Side-chain replacements in a nanobody against a phosphotransferase IIB subunit

The starting design is a 121-residue nanobody modelled with its three CDR loops and part of its framework against a mostly helical surface. Its target is the lactose/cellobiose-specific IIB subunit of a bacterial phosphotransferase system. All structures are computed, and the effect of each replacement is inferred from prediction rather than measured.

Target sequence: MKKILVACGTGMATSTMISEKIKGILEEKGIDCVINQCILSEIASNASNVDLIVTSMRVDEEYNAPVLLGTAFLTGINEEEATEKLLEILS

Starting design: QVQLQESGGGVVGPGGSLRLACAFSGRTSSIRFVAWFRQTPGEERDFVAAILWSKGITSYGDFVEGRFTITRDNAKNTVNLQMNFLKPEDTADYYCAAELKGDYGNFYKYWGQGTQVTVSS

Backbone model:
Amino acid sequence: MKKILVACGTGMATSTMISEKIKGILEEKGIDCVINQCILSEIASNASNVDLIVTSMRVDEEYNAPVLLGTAFLTGINEEEATEKLLEILS
Amino acid sequence: QVQLQESGGGVVGPGGSLRLACAFSGRTSSIRFVAWFRQTPGEERDFVAAILWSKGITSYGDFVEGRFTITRDNAKNTVNLQMNFLKPEDTADYYCAAELKGDYGNFYKYWGQGTQVTVSS
Repeated sequence: MKKILVACGTGMATSTMISEKIKGILEEKGIDCVINQCILSEIASNASNVDLIVTSMRVDEEYNAPVLLGTAFLTGINEEEATEKLLEILS
Repeated sequence: QVQLQESGGGVVGPGGSLRLACAFSGRTSSIRFVAWFRQTPGEERDFVAAILWSKGITSYGDFVEGRFTITRDNAKNTVNLQMNFLKPEDTADYYCAAELKGDYGNFYKYWGQGTQVTVSS
């Protein structure tokens, strides 16, 4: 069971769309996951025991888990690269 | 397979409005995401808006600034982009694109041919 935190700075609708895209990718690959959402300022308090943090915008902070910029999962721009990185981290 | 066709482009003055439509045909029950992109010659394509078909949840590119609205019409198998308060920098070819269930991890696979929007004084 992989634990993913999706964090947004613009609104929960964007993070929900990113979450749905990631969930679909992982389901197709047979990777079980739990996805939780938070706002960017709450990452540190929500990042305990997560396998991946996906953000809707760039963050400079380092956390206990890898950080992936998730805008590609919404826009399709560089989606292939982002998907490869997603799967590399979670495999 | 799904086929997409845009319509509604044209020429307007600054501050004007246009309503673009994207009509789907073929395997439309498999649509998961629909998006609008725009592109000017020699530049990378820009993300304009997206909608999650099943839930109607939407997201927009930052440059939209509340001026555009993406909507779906399940009965007509269309997605519309209402564009208000148009600026000269909105001049571009506008494309709709779709991602189907089971195509996750790929780019938007299905694209329309584009419709030109020109905003000129």

Numbering is sequential along each chain, not by an antibody scheme. In CDR1, R32 forms a salt bridge with target E20, and F33 lies against target M17, E20 and K21. CDR2 covers target A13, T14, T16, M17, E20 and L74. CDR3 reaches target K21, G24, I25, E28, G76 and E79, while framework F37 and F47 meet target T75. Each step modifies the incumbent, the best design so far, and is judged against it.

Were the binder to take on Y104K, the predicted result would be no real change in binding. The CDR3 tyrosine lies along target G24, I25 and E28, whereas lysine touches only E28. A positive charge near that glutamate may offset the lost ring contacts. Y104 stays.

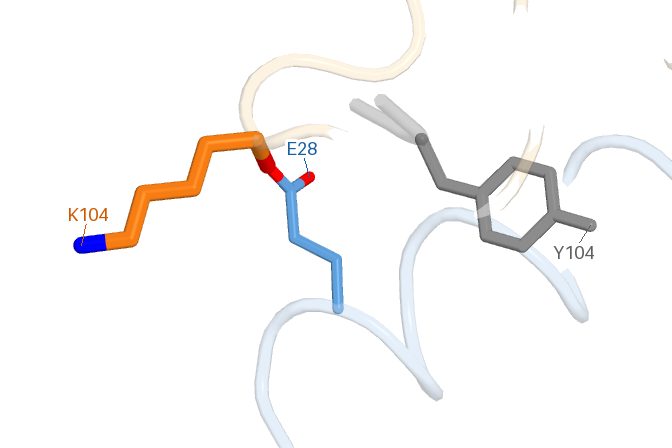
Y104K near target E28, with the old binder laid onto the new pose, the old side chain gray, the new one orange and target residues blue. Dashes in these pictures mark polar contacts in a single prediction; the discussion ignores those that don't recur across predictions.

With L52V, predicted binding deteriorates versus the incumbent. This CDR2 leucine rests against target E20, and the valine variant cannot be placed reliably. Valine is shorter and branches nearer the backbone, so it may not reach the helix. L52 is kept.

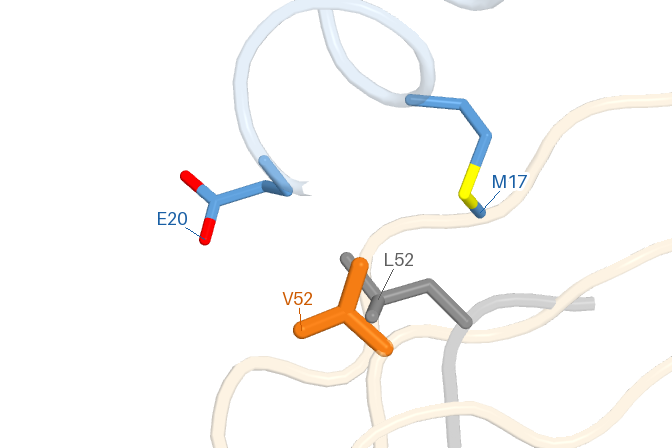
L52V with target M17 and E20.

I57R likely disfavors complex formation. The CDR2 isoleucine sits on target A13, T16 and M17, and with arginine the model finds no convincing arrangement. A long, charged side chain is probably ill suited to this uncharged patch, and it is not adopted.

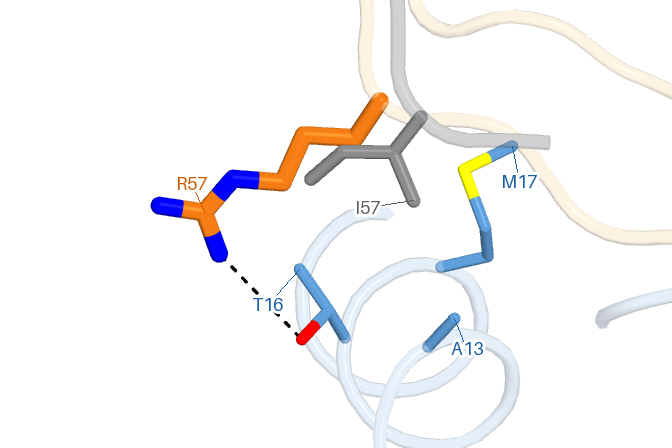
I57R with target A13, T16 and M17.

In the event of I57V, predicted affinity stays about where it was. Valine keeps target A13 and M17 but gives up T16. The patch appears to tolerate a smaller side chain that remains nonpolar. The incumbent is unchanged.

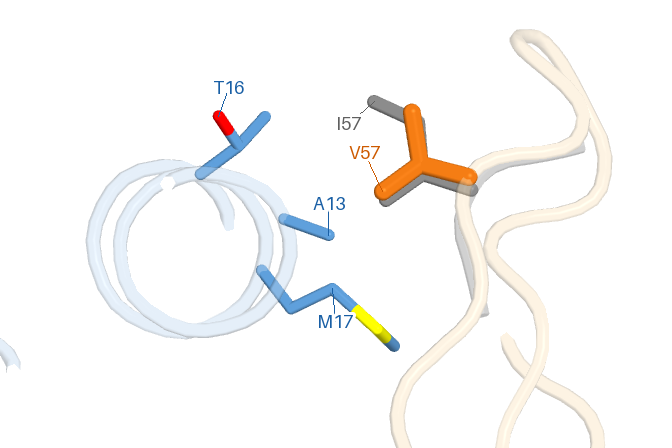
I57V with target A13, T16 and M17.

The binder is altered by S59L and Y104K together, and its modelled grip is loosened. In the incumbent, S59 of CDR2 hydrogen-bonds to target T14 and touches L74, while Y104 lies on the target helix. The variant has no dependable pose. Since Y104K alone is neutral, suspicion falls on the bulkier leucine, which cannot make the hydrogen bond, although it is not tested alone. Neither replacement is kept.

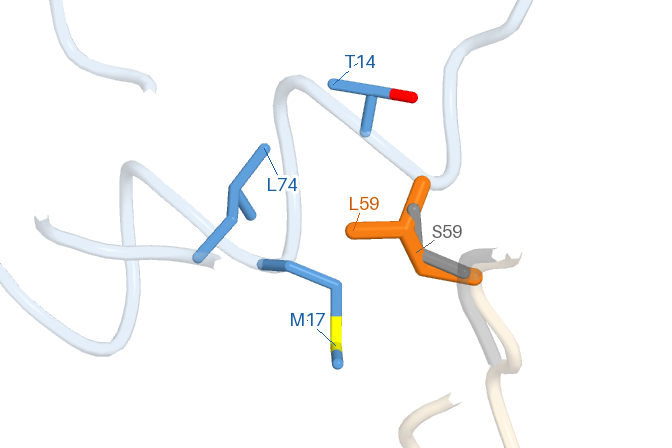
S59L with target T14, M17 and L74.

The N106H change is predicted to be neutral for binding. This CDR3 asparagine only grazes target E79, and histidine brushes E79 and E80 just as lightly. The position seems too peripheral for the exchange to matter, and N106 remains.

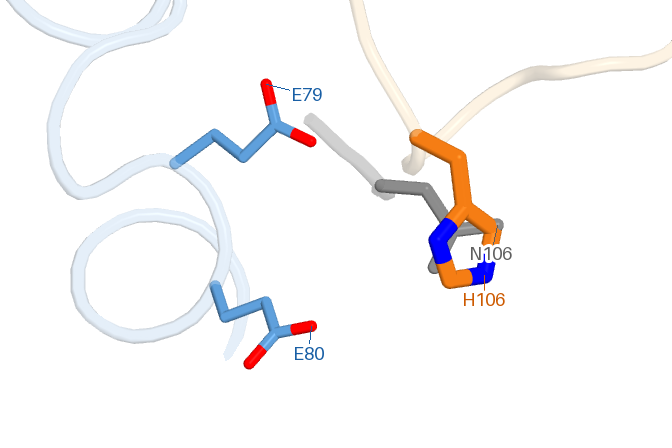
N106H with target E79 and E80.

Were the binder to take on R32T and I57L, the expected result would be an improvement in binding. R32 loses its salt bridge and backbone hydrogen bond to target E20, and threonine makes no lasting contact. L57 lies on target T16 and M17, leaving A13. Binder L52 now also meets target M17, and Y108 meets target T75. Better seating may outweigh the lost polar bonds, but neither replacement can be credited separately. The pair becomes the incumbent.

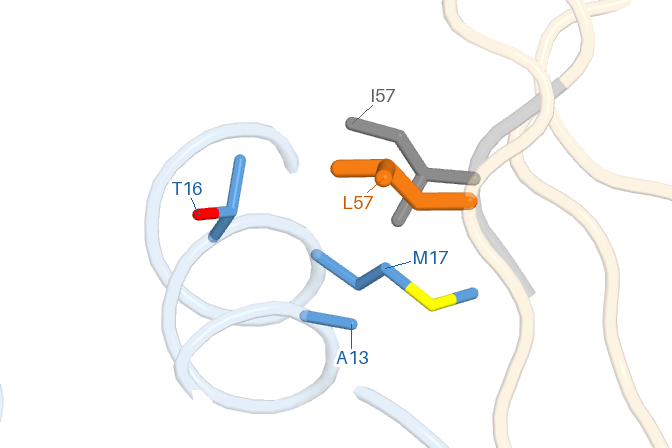
I57L with target A13, T16 and M17.

With F107T, predicted binding holds steady. In this incumbent the CDR3 phenylalanine spreads over target K21, I25, A72, F73, G76 and E79, while threonine merely skims E79. The contacts do not explain why so much packing can go at no apparent cost. F107 stays.

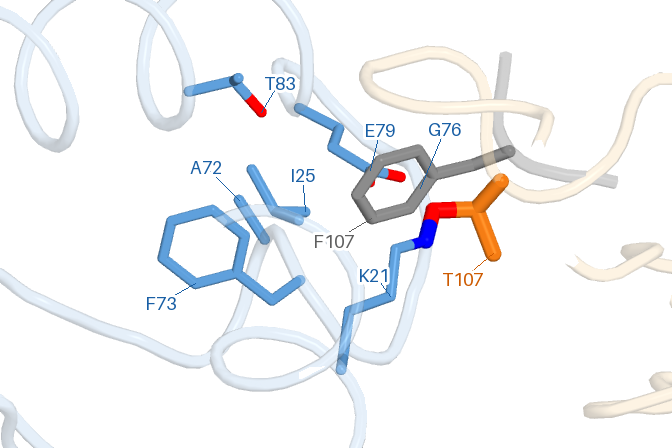
F107T with target K21, I25, A72, F73, G76, E79 and T83.

Y108F likely disfavors complex formation, and strongly. This CDR3 tyrosine hydrogen-bonds to the backbone of target L74 and lies against T75 and G76. The phenylalanine variant has no trustworthy placement. Only the hydroxyl is removed, which suggests that its hydrogen bond anchors the ring. Y108 is retained.

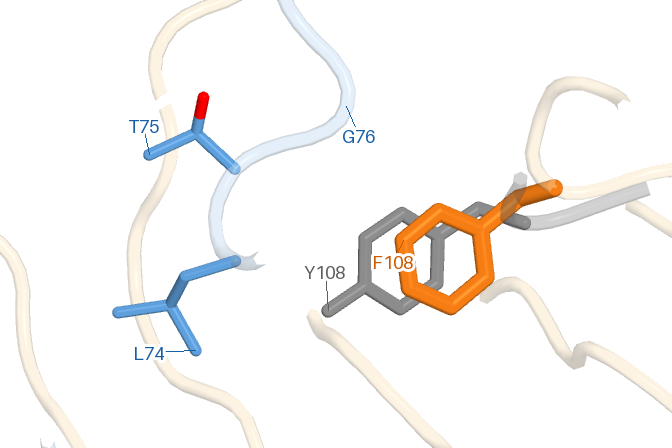
Y108F with target L74, T75 and G76.

In the event of F33Y, affinity will probably stay put. Both rings rest on target M17 and K21, and tyrosine adds hydrogen bonds to their backbone. These may only repay the cost of taking the hydroxyl out of water. F33 remains.

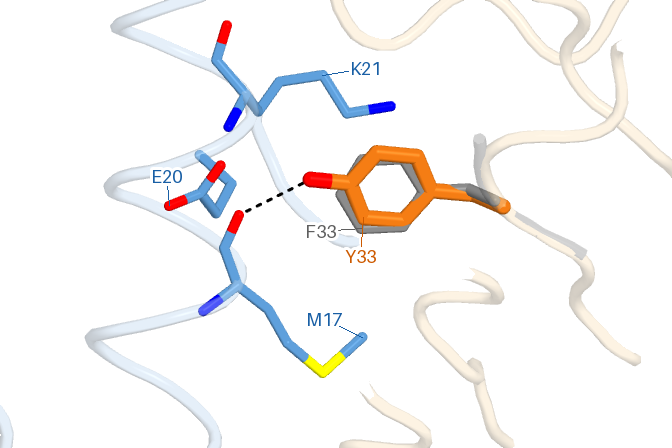
F33Y with target M17, E20 and K21.

The binder is altered by F107Y, and its modelled grip is kept much as it was. The ring leaves its broad patch around target F73 for E79 and E80, hydrogen-bonding to the backbone of E80. Binder E99 also comes close to the like-charged target E79. Gains and losses may cancel, and the incumbent stands.

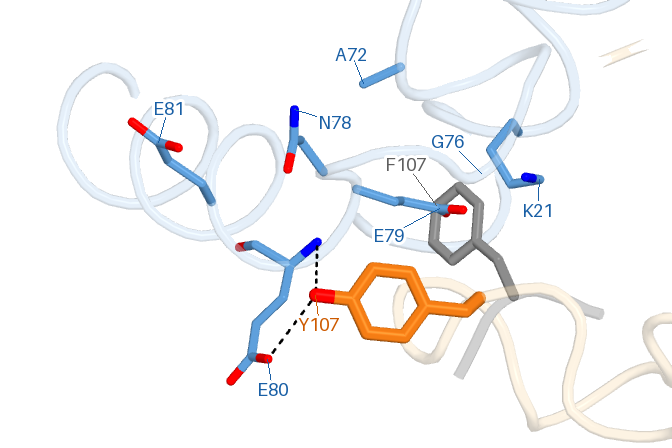
F107Y with target K21, A72, G76 and N78 through E81.

The T32F change is predicted to help binding. Where threonine makes no sustained contact, phenylalanine lies across target E20 and K21. Both residues have nonpolar stems beneath their charged tips, which plausibly offer the ring a surface to cover. F32 joins the incumbent.

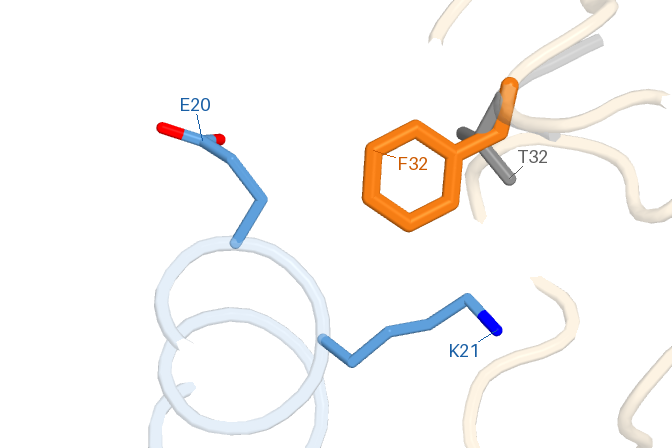
T32F with target E20 and K21.

Were the binder now to take on F107T, the predicted result would be an improvement in binding. Phenylalanine here touches target I25, F73, G76 and E79, and threonine retains G76 and E79. Binder F33 gains target L74, S59 trades packing on target M17 and L74 for T14, and E99 approaches target E79. The same replacement is neutral before F32 arrives, so the benefit seems to depend on context, perhaps through a small reseating of the binder. T107 is carried forward.

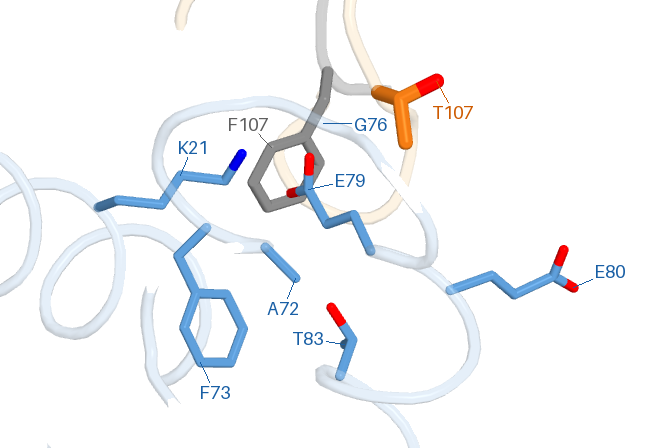
F107T with target K21, A72, F73, G76, E79, E80 and T83.

With Y108D, predicted binding deteriorates sharply. The tyrosine bonds to the backbone of target L74 and covers T75 and G76, but no credible complex emerges with aspartate. Short and charged, it probably can neither reach that backbone nor stand in for the ring. Y108 stays.

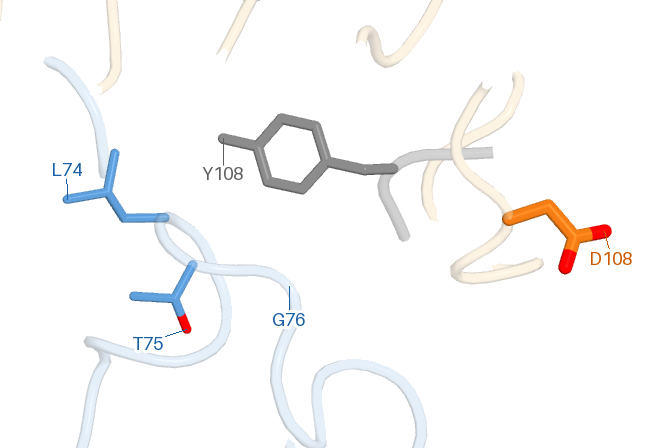
Y108D with target L74, T75 and G76, the variant laid onto the earlier design's pose.

E99Y likely favors complex formation. The CDR3 glutamate forms a salt bridge with target K21 but also sits near the negative target E79. Tyrosine lies against both and hydrogen-bonds to E79. Binder S59 regains target L74, and T107 bonds to the backbone of target G76. Exchanging repulsion for a hydrogen bond appears to be worth more than the salt bridge, and Y99 enters the incumbent.

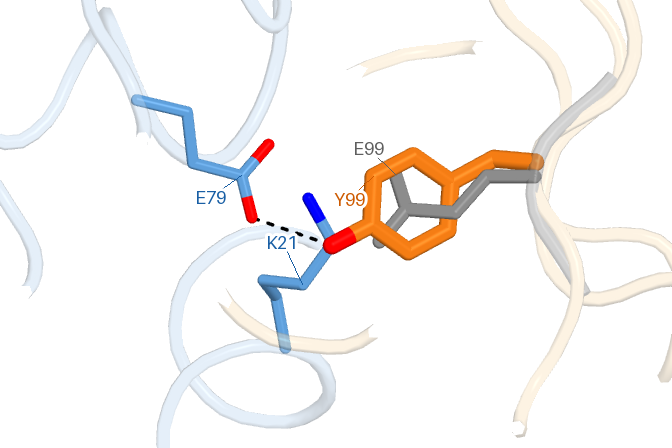
E99Y with target K21 and E79.

In the event of Y99D, affinity will probably decrease. Aspartate restores the salt bridge with target K21 but gives up the ring's packing and its bond to target E79. Binder T107 shifts its hydrogen bonding from target G76 to E79, and S59 loses target L74. As with glutamate, an acid seems to suit one neighbor where tyrosine suits both. Y99 is kept.

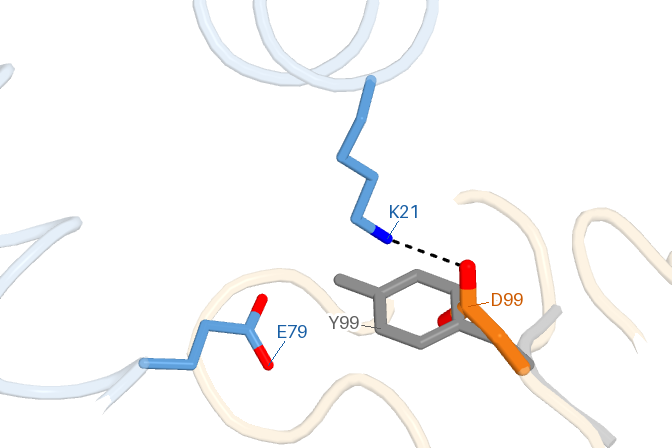
Y99D with target K21 and E79.

The binder is altered by Y104V, and its modelled grip is greatly loosened. Tyrosine now lies on target K21, G24 and I25, whereas valine keeps no steady hold. Binder Y99 and G105 also lose their hydrogen bonds to target E79. Since the long lysine is tolerated in the starting design, reach may matter here, both for touching the helix and for steadying CDR3. Y104 remains.

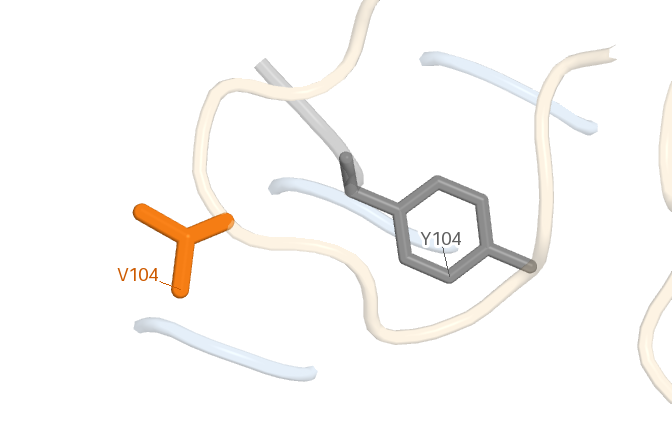
Y104V, with the old binder laid onto the new pose and no target residue close enough to draw.

The Y108K change is predicted to hurt binding severely. The hydrogen bond to target L74 and the packing on T75 and G76 disappear, lysine finds no stable partner, and the binder adopts a different pose. Together with the phenylalanine and aspartate variants, this suggests that the site needs both ring and hydroxyl. The incumbent stands.

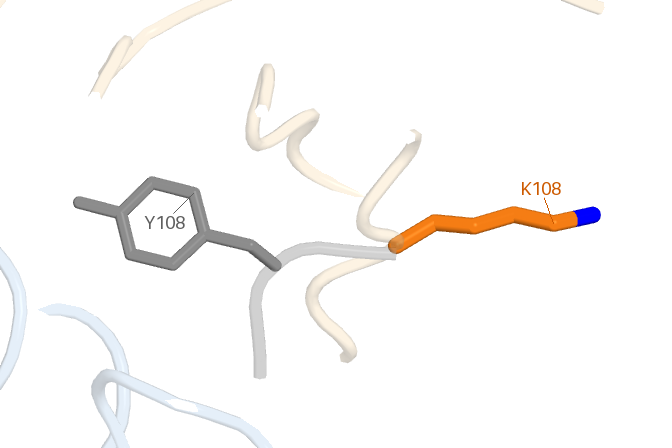
Y108K, with the old binder laid onto the new pose and no target residue close enough to draw.

The best design overall differs from the start by R32F, I57L, E99Y and F107T. Its interface is modelled with confidence, and it is predicted to bind far better than the starting design.

Final design: QVQLQESGGGVVGPGGSLRLACAFSGRTSSIFFVAWFRQTPGEERDFVAAILWSKGLTSYGDFVEGRFTITRDNAKNTVNLQMNFLKPEDTADYYCAAYLKGDYGNTYKYWGQGTQVTVSS

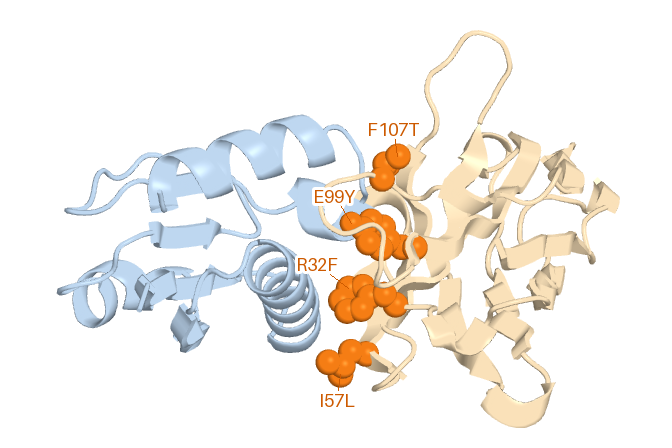
The whole final complex, with the target pale blue, the binder pale orange and side chains that differ from the start as orange spheres.

The predictions favor a binder that covers the target helix from A13 to I25 with nonpolar and aromatic side chains: L52 and L57 around target M17, F32 and F33 around target K21, and Y104 over target G24 and I25. Polar groups serve at particular sites. Y108 bonds to the backbone of target L74, Y99 bridges target K21 and E79, and the small S59 bonds to target T14. The salt bridge from K55 to target E20 and the packing of F47 on target L74 and T75 persist but are untested. Threonine is favored at binder position 107 once F32 is present.

In the binder, the predictions argue against losing the tyrosine at 108, shortening 52 or 104 to valine, placing arginine at 57 or an acid at 99, and probably adding bulk at 59. On this target, neither a salt bridge nor an extra hydrogen bond guarantees better predicted binding.